# Reading a Nanobody Interface Through Its Side Chains

Target, a DNA-binding protein from Lachnospiraceae: MKEQQTGTIEIPLQERYMISLKEASAYFHIGIKKMRRMAEDNEGGFALFLGNRYLICRPKFEEYLLKVMENSRTEQEICDDEISH

Starting nanobody (VHH): DVQLVESGGGSVQAGGSLRLSCAASGKSLDKYFMGWFRQAPGKEREGVAAGDIQFGLAYYADSVKGRFTVSLDNAENTVYLQMNSLKPEDTALYYCAALRFRDGDSGSLKYEVYWGQGTQVTVSS

Predicted complex (target, then binder):
Amino acid sequence: MKEQQTGTIEIPLQERYMISLKEASAYFHIGIKKMRRMAEDNEGGFALFLGNRYLICRPKFEEYLLKVMENSRTEQEICDDEISH
Amino acid sequence: DVQLVESGGGSVQAGGSLRLSCAASGKSLDKYFMGWFRQAPGKEREGVAAGDIQFGLAYYADSVKGRFTVSLDNAENTVYLQMNSLKPEDTALYYCAALRFRDGDSGSLKYEVYWGQGTQVTVSS
């Protein structure tokens, strides 16, 4: 007997707007502490603090990451974001 | 280091389809956030699609939603961009790029970005 993945998704994941820090951490491969730090800084406006937790607007964060990539040129630009003032 | 090579570009008539490939060597893409970008003559480079290998989730710019689809082949370490219903305004040099955040201090964000050389897509009316 073969196992089948079952499930009905009423709202496609691509259309889900708000996700938890843990979901974002897993999806984007960012450590949970770093994900929280990014949400606290909220550069790009992707995070909302509500009910003692952060919620991440997935599309805005993806857009933010694309902008981060657009502004980089090579691996040597890694250090531009290491030093926060 | 990851090396990315795009292929599959070419010339097609409006309404046509093309499938771009972004083959990676050096490292597996399983921890990378992948993006597809394009740059038309006289315009700035813009992100058009992104995908996460683990979850199959995809982001698309409004201008390409419903026409472009990102997919992955883990066995070939390759990301694809299926482009359907192509329009002349889709004419551009298309790039793939890979982003990975690195381990470090809890307060530091270290990341790597790697770019391919690009593949030309030309859509005639």

The site centred on the target's helical residues Leu65, Leu66 and Met69, with Tyr27 and Phe28 on one side and Lys34 and Met38 nearby. Residues are numbered sequentially along each chain, without an antibody numbering scheme.

All structures and effects on binding were computed, and none was measured. Each design was built from and compared with the reference, the best design so far, which was replaced only where stated.

## L109H and Y111M

In the binder's CDR3, Leu109 lay against the target's Lys34 and Met38, and Tyr111 against its Val68. Swapped into the reference, L109H and Y111M left predicted binding about the same. His109 kept Lys34 but lost Met38, while Met111 still met Val68, so these peripheral contacts seemed to allow some variation.

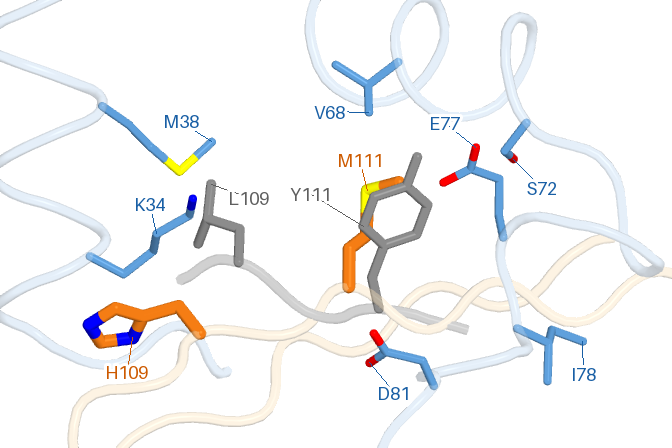
L109H and Y111M near target Lys34, Met38 and Val68, with old side chains gray, new ones orange and target residues blue. These views use one predicted model apiece and draw its polar contacts as dashes; only those that persist from model to model count as bonds in the text.

## A50V and L57G

In CDR2, Ala50 touched the target's Leu66, and Leu57 grazed its Leu13, Gln14 and Arg58. According to the prediction, A50V and L57G made the binder worse at holding the target. No reliable pose emerged. Valine may have crowded Leu66, or glycine may have loosened the loop.

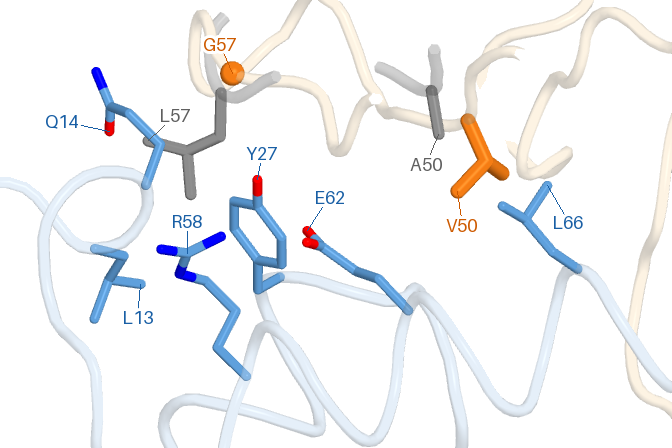
A50V and L57G near target Gln14, Arg58 and Leu66.

## F33V and V113W

Phe33 of CDR1 nestled among the target's Phe28, Glu62, Leu65, Leu66 and Met69, while Val113 of CDR3 met its Met69 and Ser72. Binding was evaluated for F33V with V113W, which hurt it greatly in the model. The binder's placement became uncertain. Removing a central ring could have left a cavity, and tryptophan may have been too bulky.

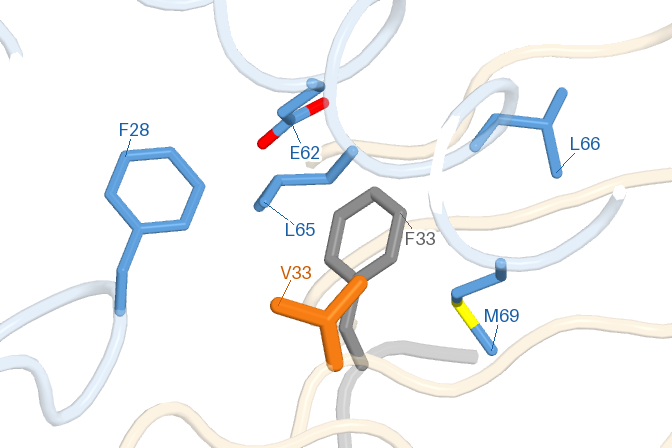
F33V among target Phe28, Leu65, Leu66 and Met69.

## G35Y and L99I

Gly35 of CDR1 skimmed the target's Leu66 and Met69, and Leu99 of CDR3 rested on its Leu65 and Met69. Introducing G35Y and L99I severely impaired predicted binding. The model settled on no dependable arrangement. Tyrosine probably needed more room than glycine left, though isoleucine's different branching may also have mattered.

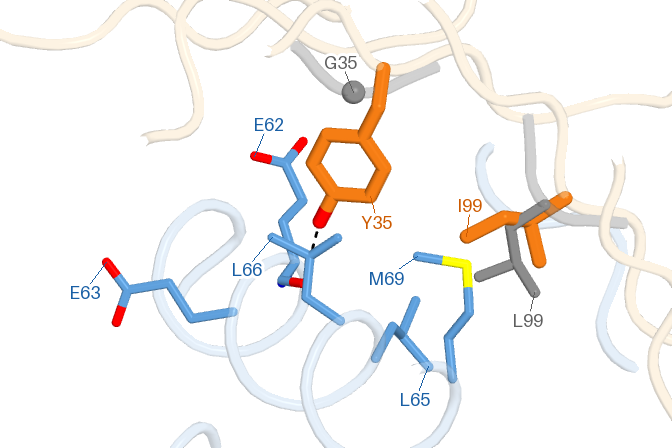
G35Y and L99I near target Leu65, Leu66 and Met69.

## D52N and F55Y

Asp52 and Phe55 of CDR2 both leaned on the target's Tyr27. With D52N and F55Y, the binder was predicted to hold the target better, and this design became the reference. Both new residues kept that contact, and Asn52 added a hydrogen bond to the Tyr27 backbone. An amide can donate such a bond where a carboxylate cannot, a plausible benefit, although neither change was tested alone.

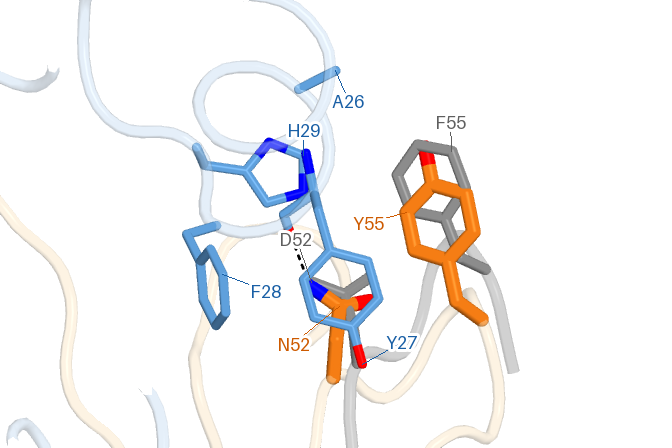
D52N and F55Y beside target Tyr27, Phe28 and His29.

## D30R and L99K

Asp30 of CDR1 made a backbone hydrogen bond with the target's His29, and Leu99 covered its Leu65 and Met69. Evaluated together, D30R and L99K badly hurt computed binding. No trustworthy pose remained. Burying lysine's charge against nonpolar side chains was a likely cost.

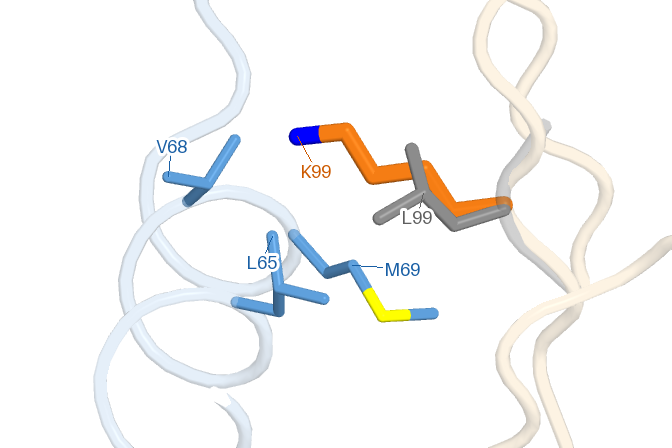
L99K, laid onto the earlier pose, near target Leu65, Val68 and Met69.

## K31S and S108R

Lys31 of CDR1 lay along the target's His29, while Ser108 of CDR3 brushed its Lys34. Placed in the reference, K31S and S108R impaired predicted binding. Ser31 scarcely reached His29, and Arg108 only grazed target Ile78 and Asp80. Losing lysine's long packing surface may have outweighed the contacts gained elsewhere.

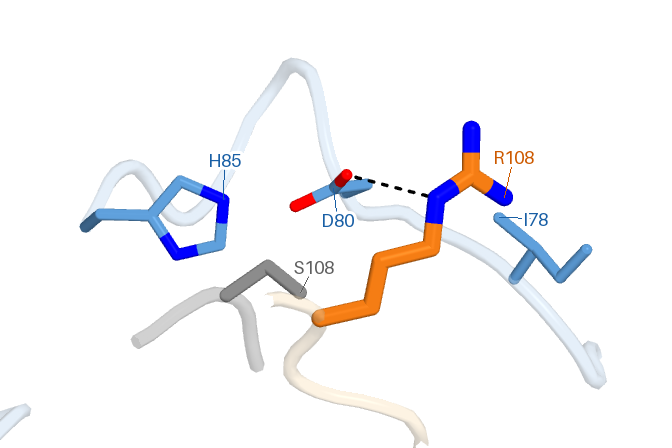
S108R near target Ile78 and Asp80, with the old binder laid onto the new pose.

## F101I and Y114F

In CDR3, Phe101 filled a patch formed by the target's Ile30, Met38 and Leu65, whereas Tyr114 had no consistent contact. F101I and Y114F made the modelled binder no better or worse at holding the target. Ile101 lost Leu65, and Phe114 stayed unengaged. The pose shifted, bringing possible compensation, including a salt bridge from binder Asp103 to target Lys34.

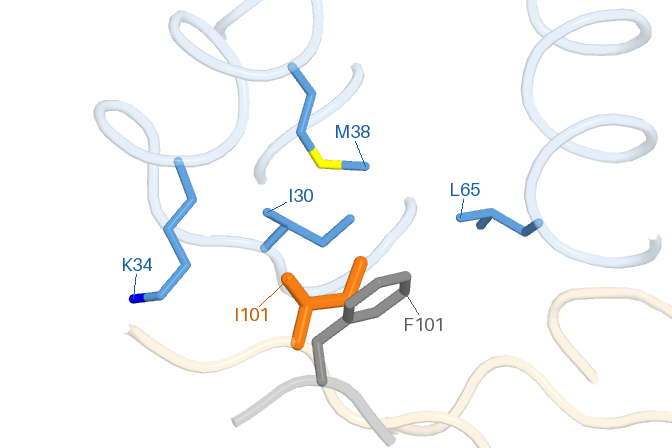
F101I beside target Ile30, Met38 and Leu65.

## Y55L and F101M

The binder's Tyr55 rested on target Tyr27, and its Phe101 on target Ile30, Met38 and Leu65. When Y55L and F101M were assessed, predicted binding fell sharply. Leu55 still met Tyr27, and Met101 traded Leu65 for Lys34 as the pose moved. Since isoleucine had been tolerated at 101, losing the ring at 55 was a reasonable suspect, though unproven.

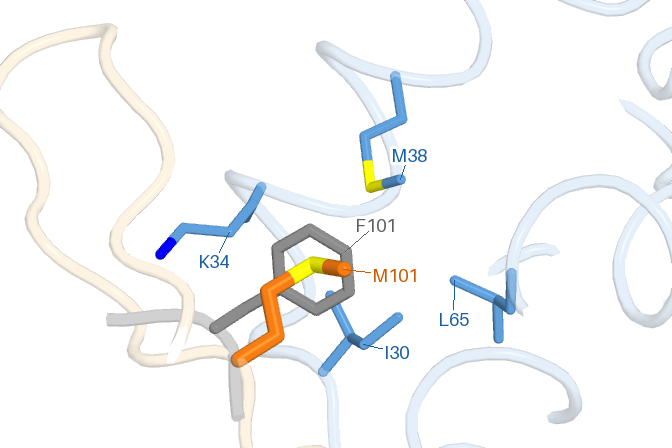
F101M beside target Ile30, Lys34, Met38 and Leu65.

## F33L and L99D

The binder's Phe33 and Leu99 shared the target's Leu65 and Met69. Substituting F33L and L99D greatly impaired modelled binding. The complex had no convincing pose, perhaps because the pair both shrank the hydrophobic core and put a charge inside it.

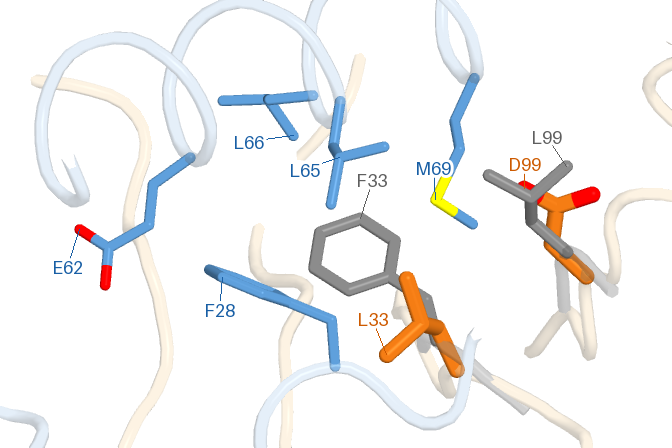
F33L and L99D near target Phe28, Leu65 and Met69.

## R102K and G107S

In CDR3, Arg102 only brushed the target's Lys34, and Gly107 its Arg37. By the prediction, R102K and G107S made the binder better at holding the target, and both entered the reference. Lys102 remained marginal, but Ser107 settled against Arg37, and binder Val113 regained contact with target Ser72. Serine may have added surface and steadied the loop, though its contribution was not isolated.

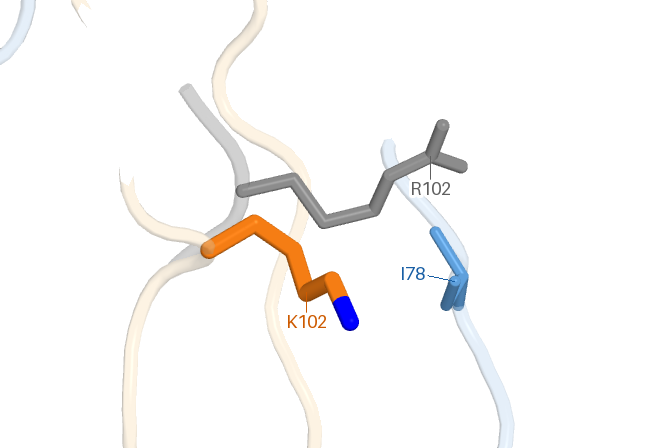
R102K with target Ile78.

## D105Y and Y114N

Asp105 of CDR3 grazed the target's Lys33, and Tyr114 still lacked a steady partner. On evaluation, D105Y and Y114N neither helped nor hurt predicted binding. The new residues were no more engaged than the old, and gains and losses elsewhere apparently balanced.

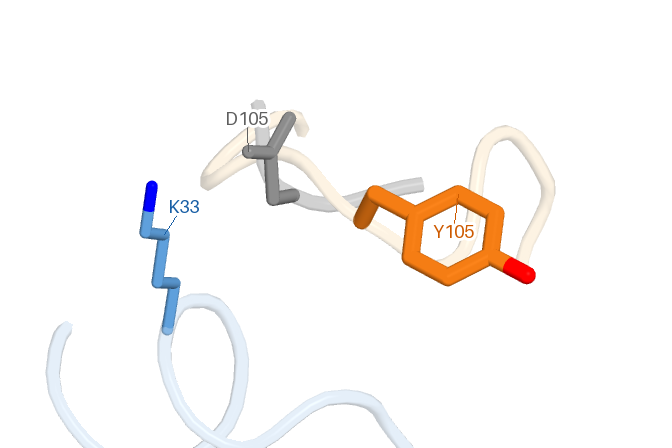
D105Y near target Lys33.

## L57F and G104D

Leu57 of CDR2 now lay on the target's Gln14 and Arg58, while Gly104 of CDR3 skimmed its Lys34. Swapped in, L57F and G104D boosted predicted binding, giving a new reference. Phe57 made no lasting contact, but Asp104 formed a salt bridge with Lys34. That charge pairing was the likelier explanation, although the changes came together.

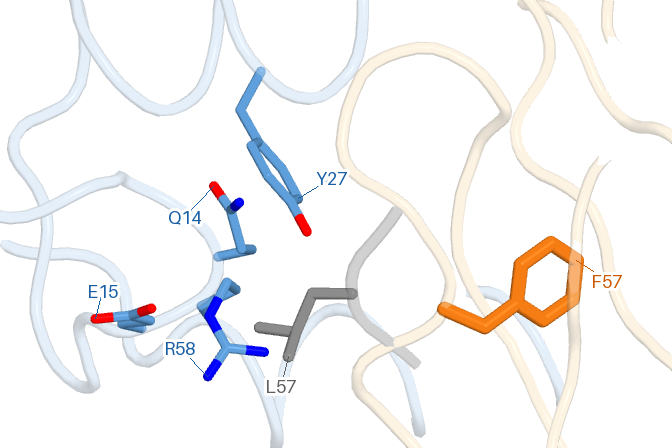
L57F near target Gln14, Tyr27 and Arg58.

## F33V and A98M

The binder's Phe33 still spanned the hydrophobic centre, and Ala98 of CDR3 just reached target Met69. F33V and A98M left the binder far worse at holding the target in the prediction. Val33 retained only target Leu65, and Met98 added nothing substantial. Valine was probably too short to bridge the site.

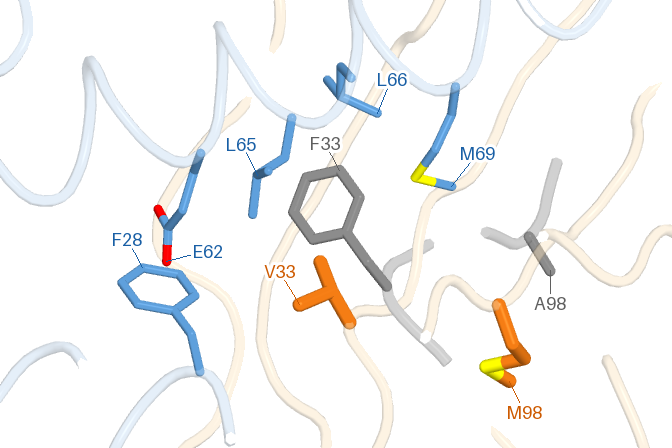
F33V and A98M near target Phe28, Leu65 and Met69.

## Y55G and L109G

The binder's Tyr55 now covered target Leu13, Gln14 and Tyr27. Its Leu109 met target Lys34, Arg37, Met38 and Ile78, pairing backbones with the last. Binding was computed for Y55G with L109G, which hurt it. Gly55 hardly touched the target and Gly109 disengaged, suggesting that these flanking positions benefited from substantial side chains.

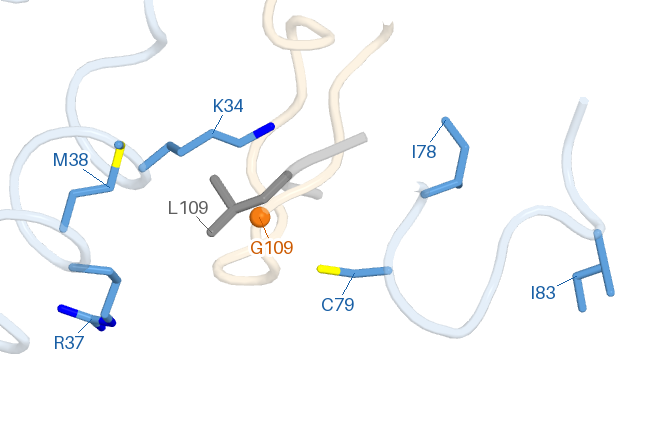
L109G near target Lys34, Arg37, Met38 and Ile78.

## F33L and V113S

The binder's Phe33 reached from target Phe28 to Met69, and its Val113 lay on target Met69 and Ser72. Adding F33L and V113S strongly impaired predicted binding. Leu33 kept only Leu65 and Met69, while Ser113 exchanged its packing for a hydrogen bond to Ser72. That bond apparently could not repay the lost nonpolar surface.

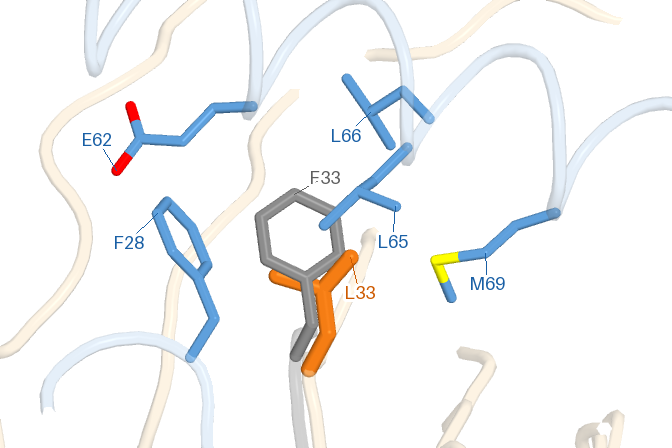
F33L among target Phe28, Leu65, Leu66 and Met69.

## F101W and K102N

The binder's Phe101 contacted target Ile30, Met38, Leu65 and Ile78, and its Lys102 grazed target Lys34. According to the model, F101W and K102N weakened the hold on the target. Trp101 lost Ile78. Asn102 made a backbone hydrogen bond with Lys34, but binder Asp104 and Ser106 lost their bonds to that lysine, suggesting a disturbed loop.

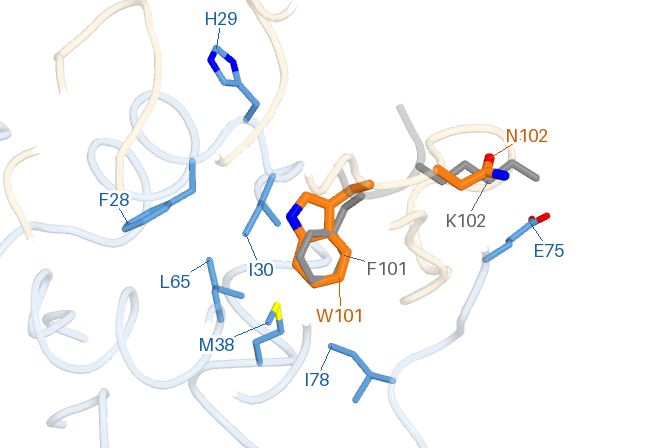
F101W and K102N near target Ile30, Met38, Leu65 and Ile78.

## S106G and S107V

In CDR3, Ser106 hydrogen-bonded to the target's Lys34, while Ser107 touched its Lys33 and made a backbone hydrogen bond with its Arg37. Tested computationally, S106G and S107V neither helped nor hurt binding. Gly106 gave up its bond, but Val107 preserved both interactions, so neither hydroxyl seemed essential.

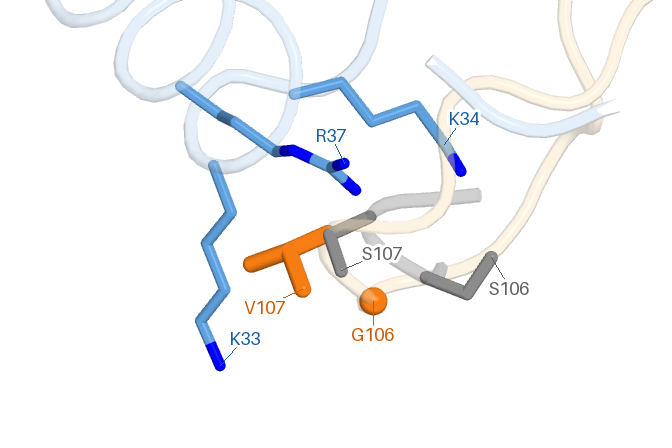
S106G and S107V near target Lys33, Lys34 and Arg37.

## F33Y and L109Y

The binder's Phe33 occupied the hydrophobic centre, and its Leu109 sat between target Met38 and Ile78. Swapped into the reference, F33Y and L109Y impaired predicted binding. Tyr33 hydrogen-bonded to target Glu62 but lost Leu66 and Met69. Tyr109 bonded to target Arg37, Asp41 and Cys79 but lost Lys34 and Ile78. The new polar bonds may have come at the expense of better packing.

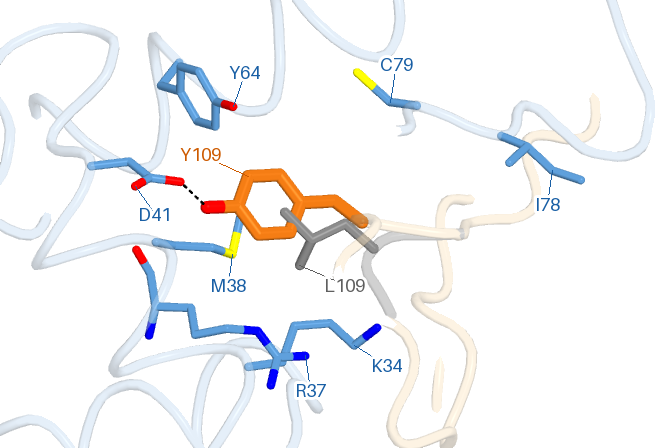
L109Y near target Arg37, Met38, Asp41 and Cys79.

## What the target asked of a binder

The best design carried D52N, F55Y, L57F, R102K, G104D and G107S, and was predicted, with a confident interface, to bind far better than the start.

Final sequence: DVQLVESGGGSVQAGGSLRLSCAASGKSLDKYFMGWFRQAPGKEREGVAAGNIQYGFAYYADSVKGRFTVSLDNAENTVYLQMNSLKPEDTALYYCAALRFKDDDSSSLKYEVYWGQGTQVTVSS

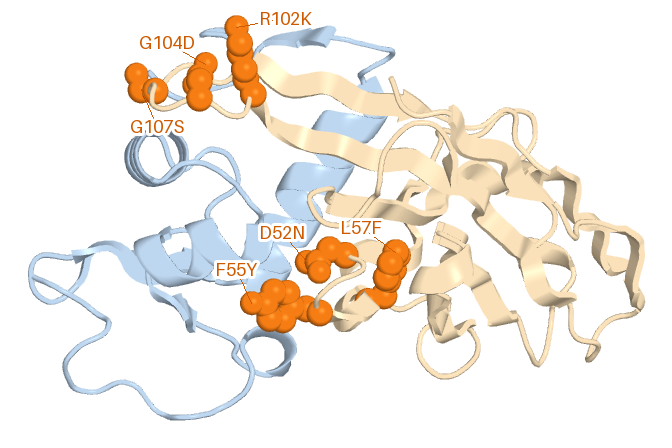
The final complex, with the target pale blue, the binder pale orange and side chains differing from the start as orange spheres.

The predictions favored a nonpolar centre, with binder Phe33 and Leu99 over the target helix bearing Leu65, Leu66 and Met69. Every design replacing either fared worse, although always with a second change. Binder Phe37, Ala50 and Val113 completed that surface, and position 101 suited a hydrophobic residue such as phenylalanine or isoleucine against target Ile30 and Met38.

At the edges, the predictions favored binder Asn52 and an aromatic residue at 55 beside target Tyr27, an acid at 104 facing target Lys34, and serine or valine at 107. Binder Leu109 and Tyr111 paired backbones with the target strand at Ile78 and Gln76, while positions 105 and 114 appeared permissive.

The computed outcomes argued against shrinking Phe33, placing a charge at 99, adding bulk at 35, stripping 55 and 109 to glycine, or trading hydrophobic packing for extra hydrogen bonds.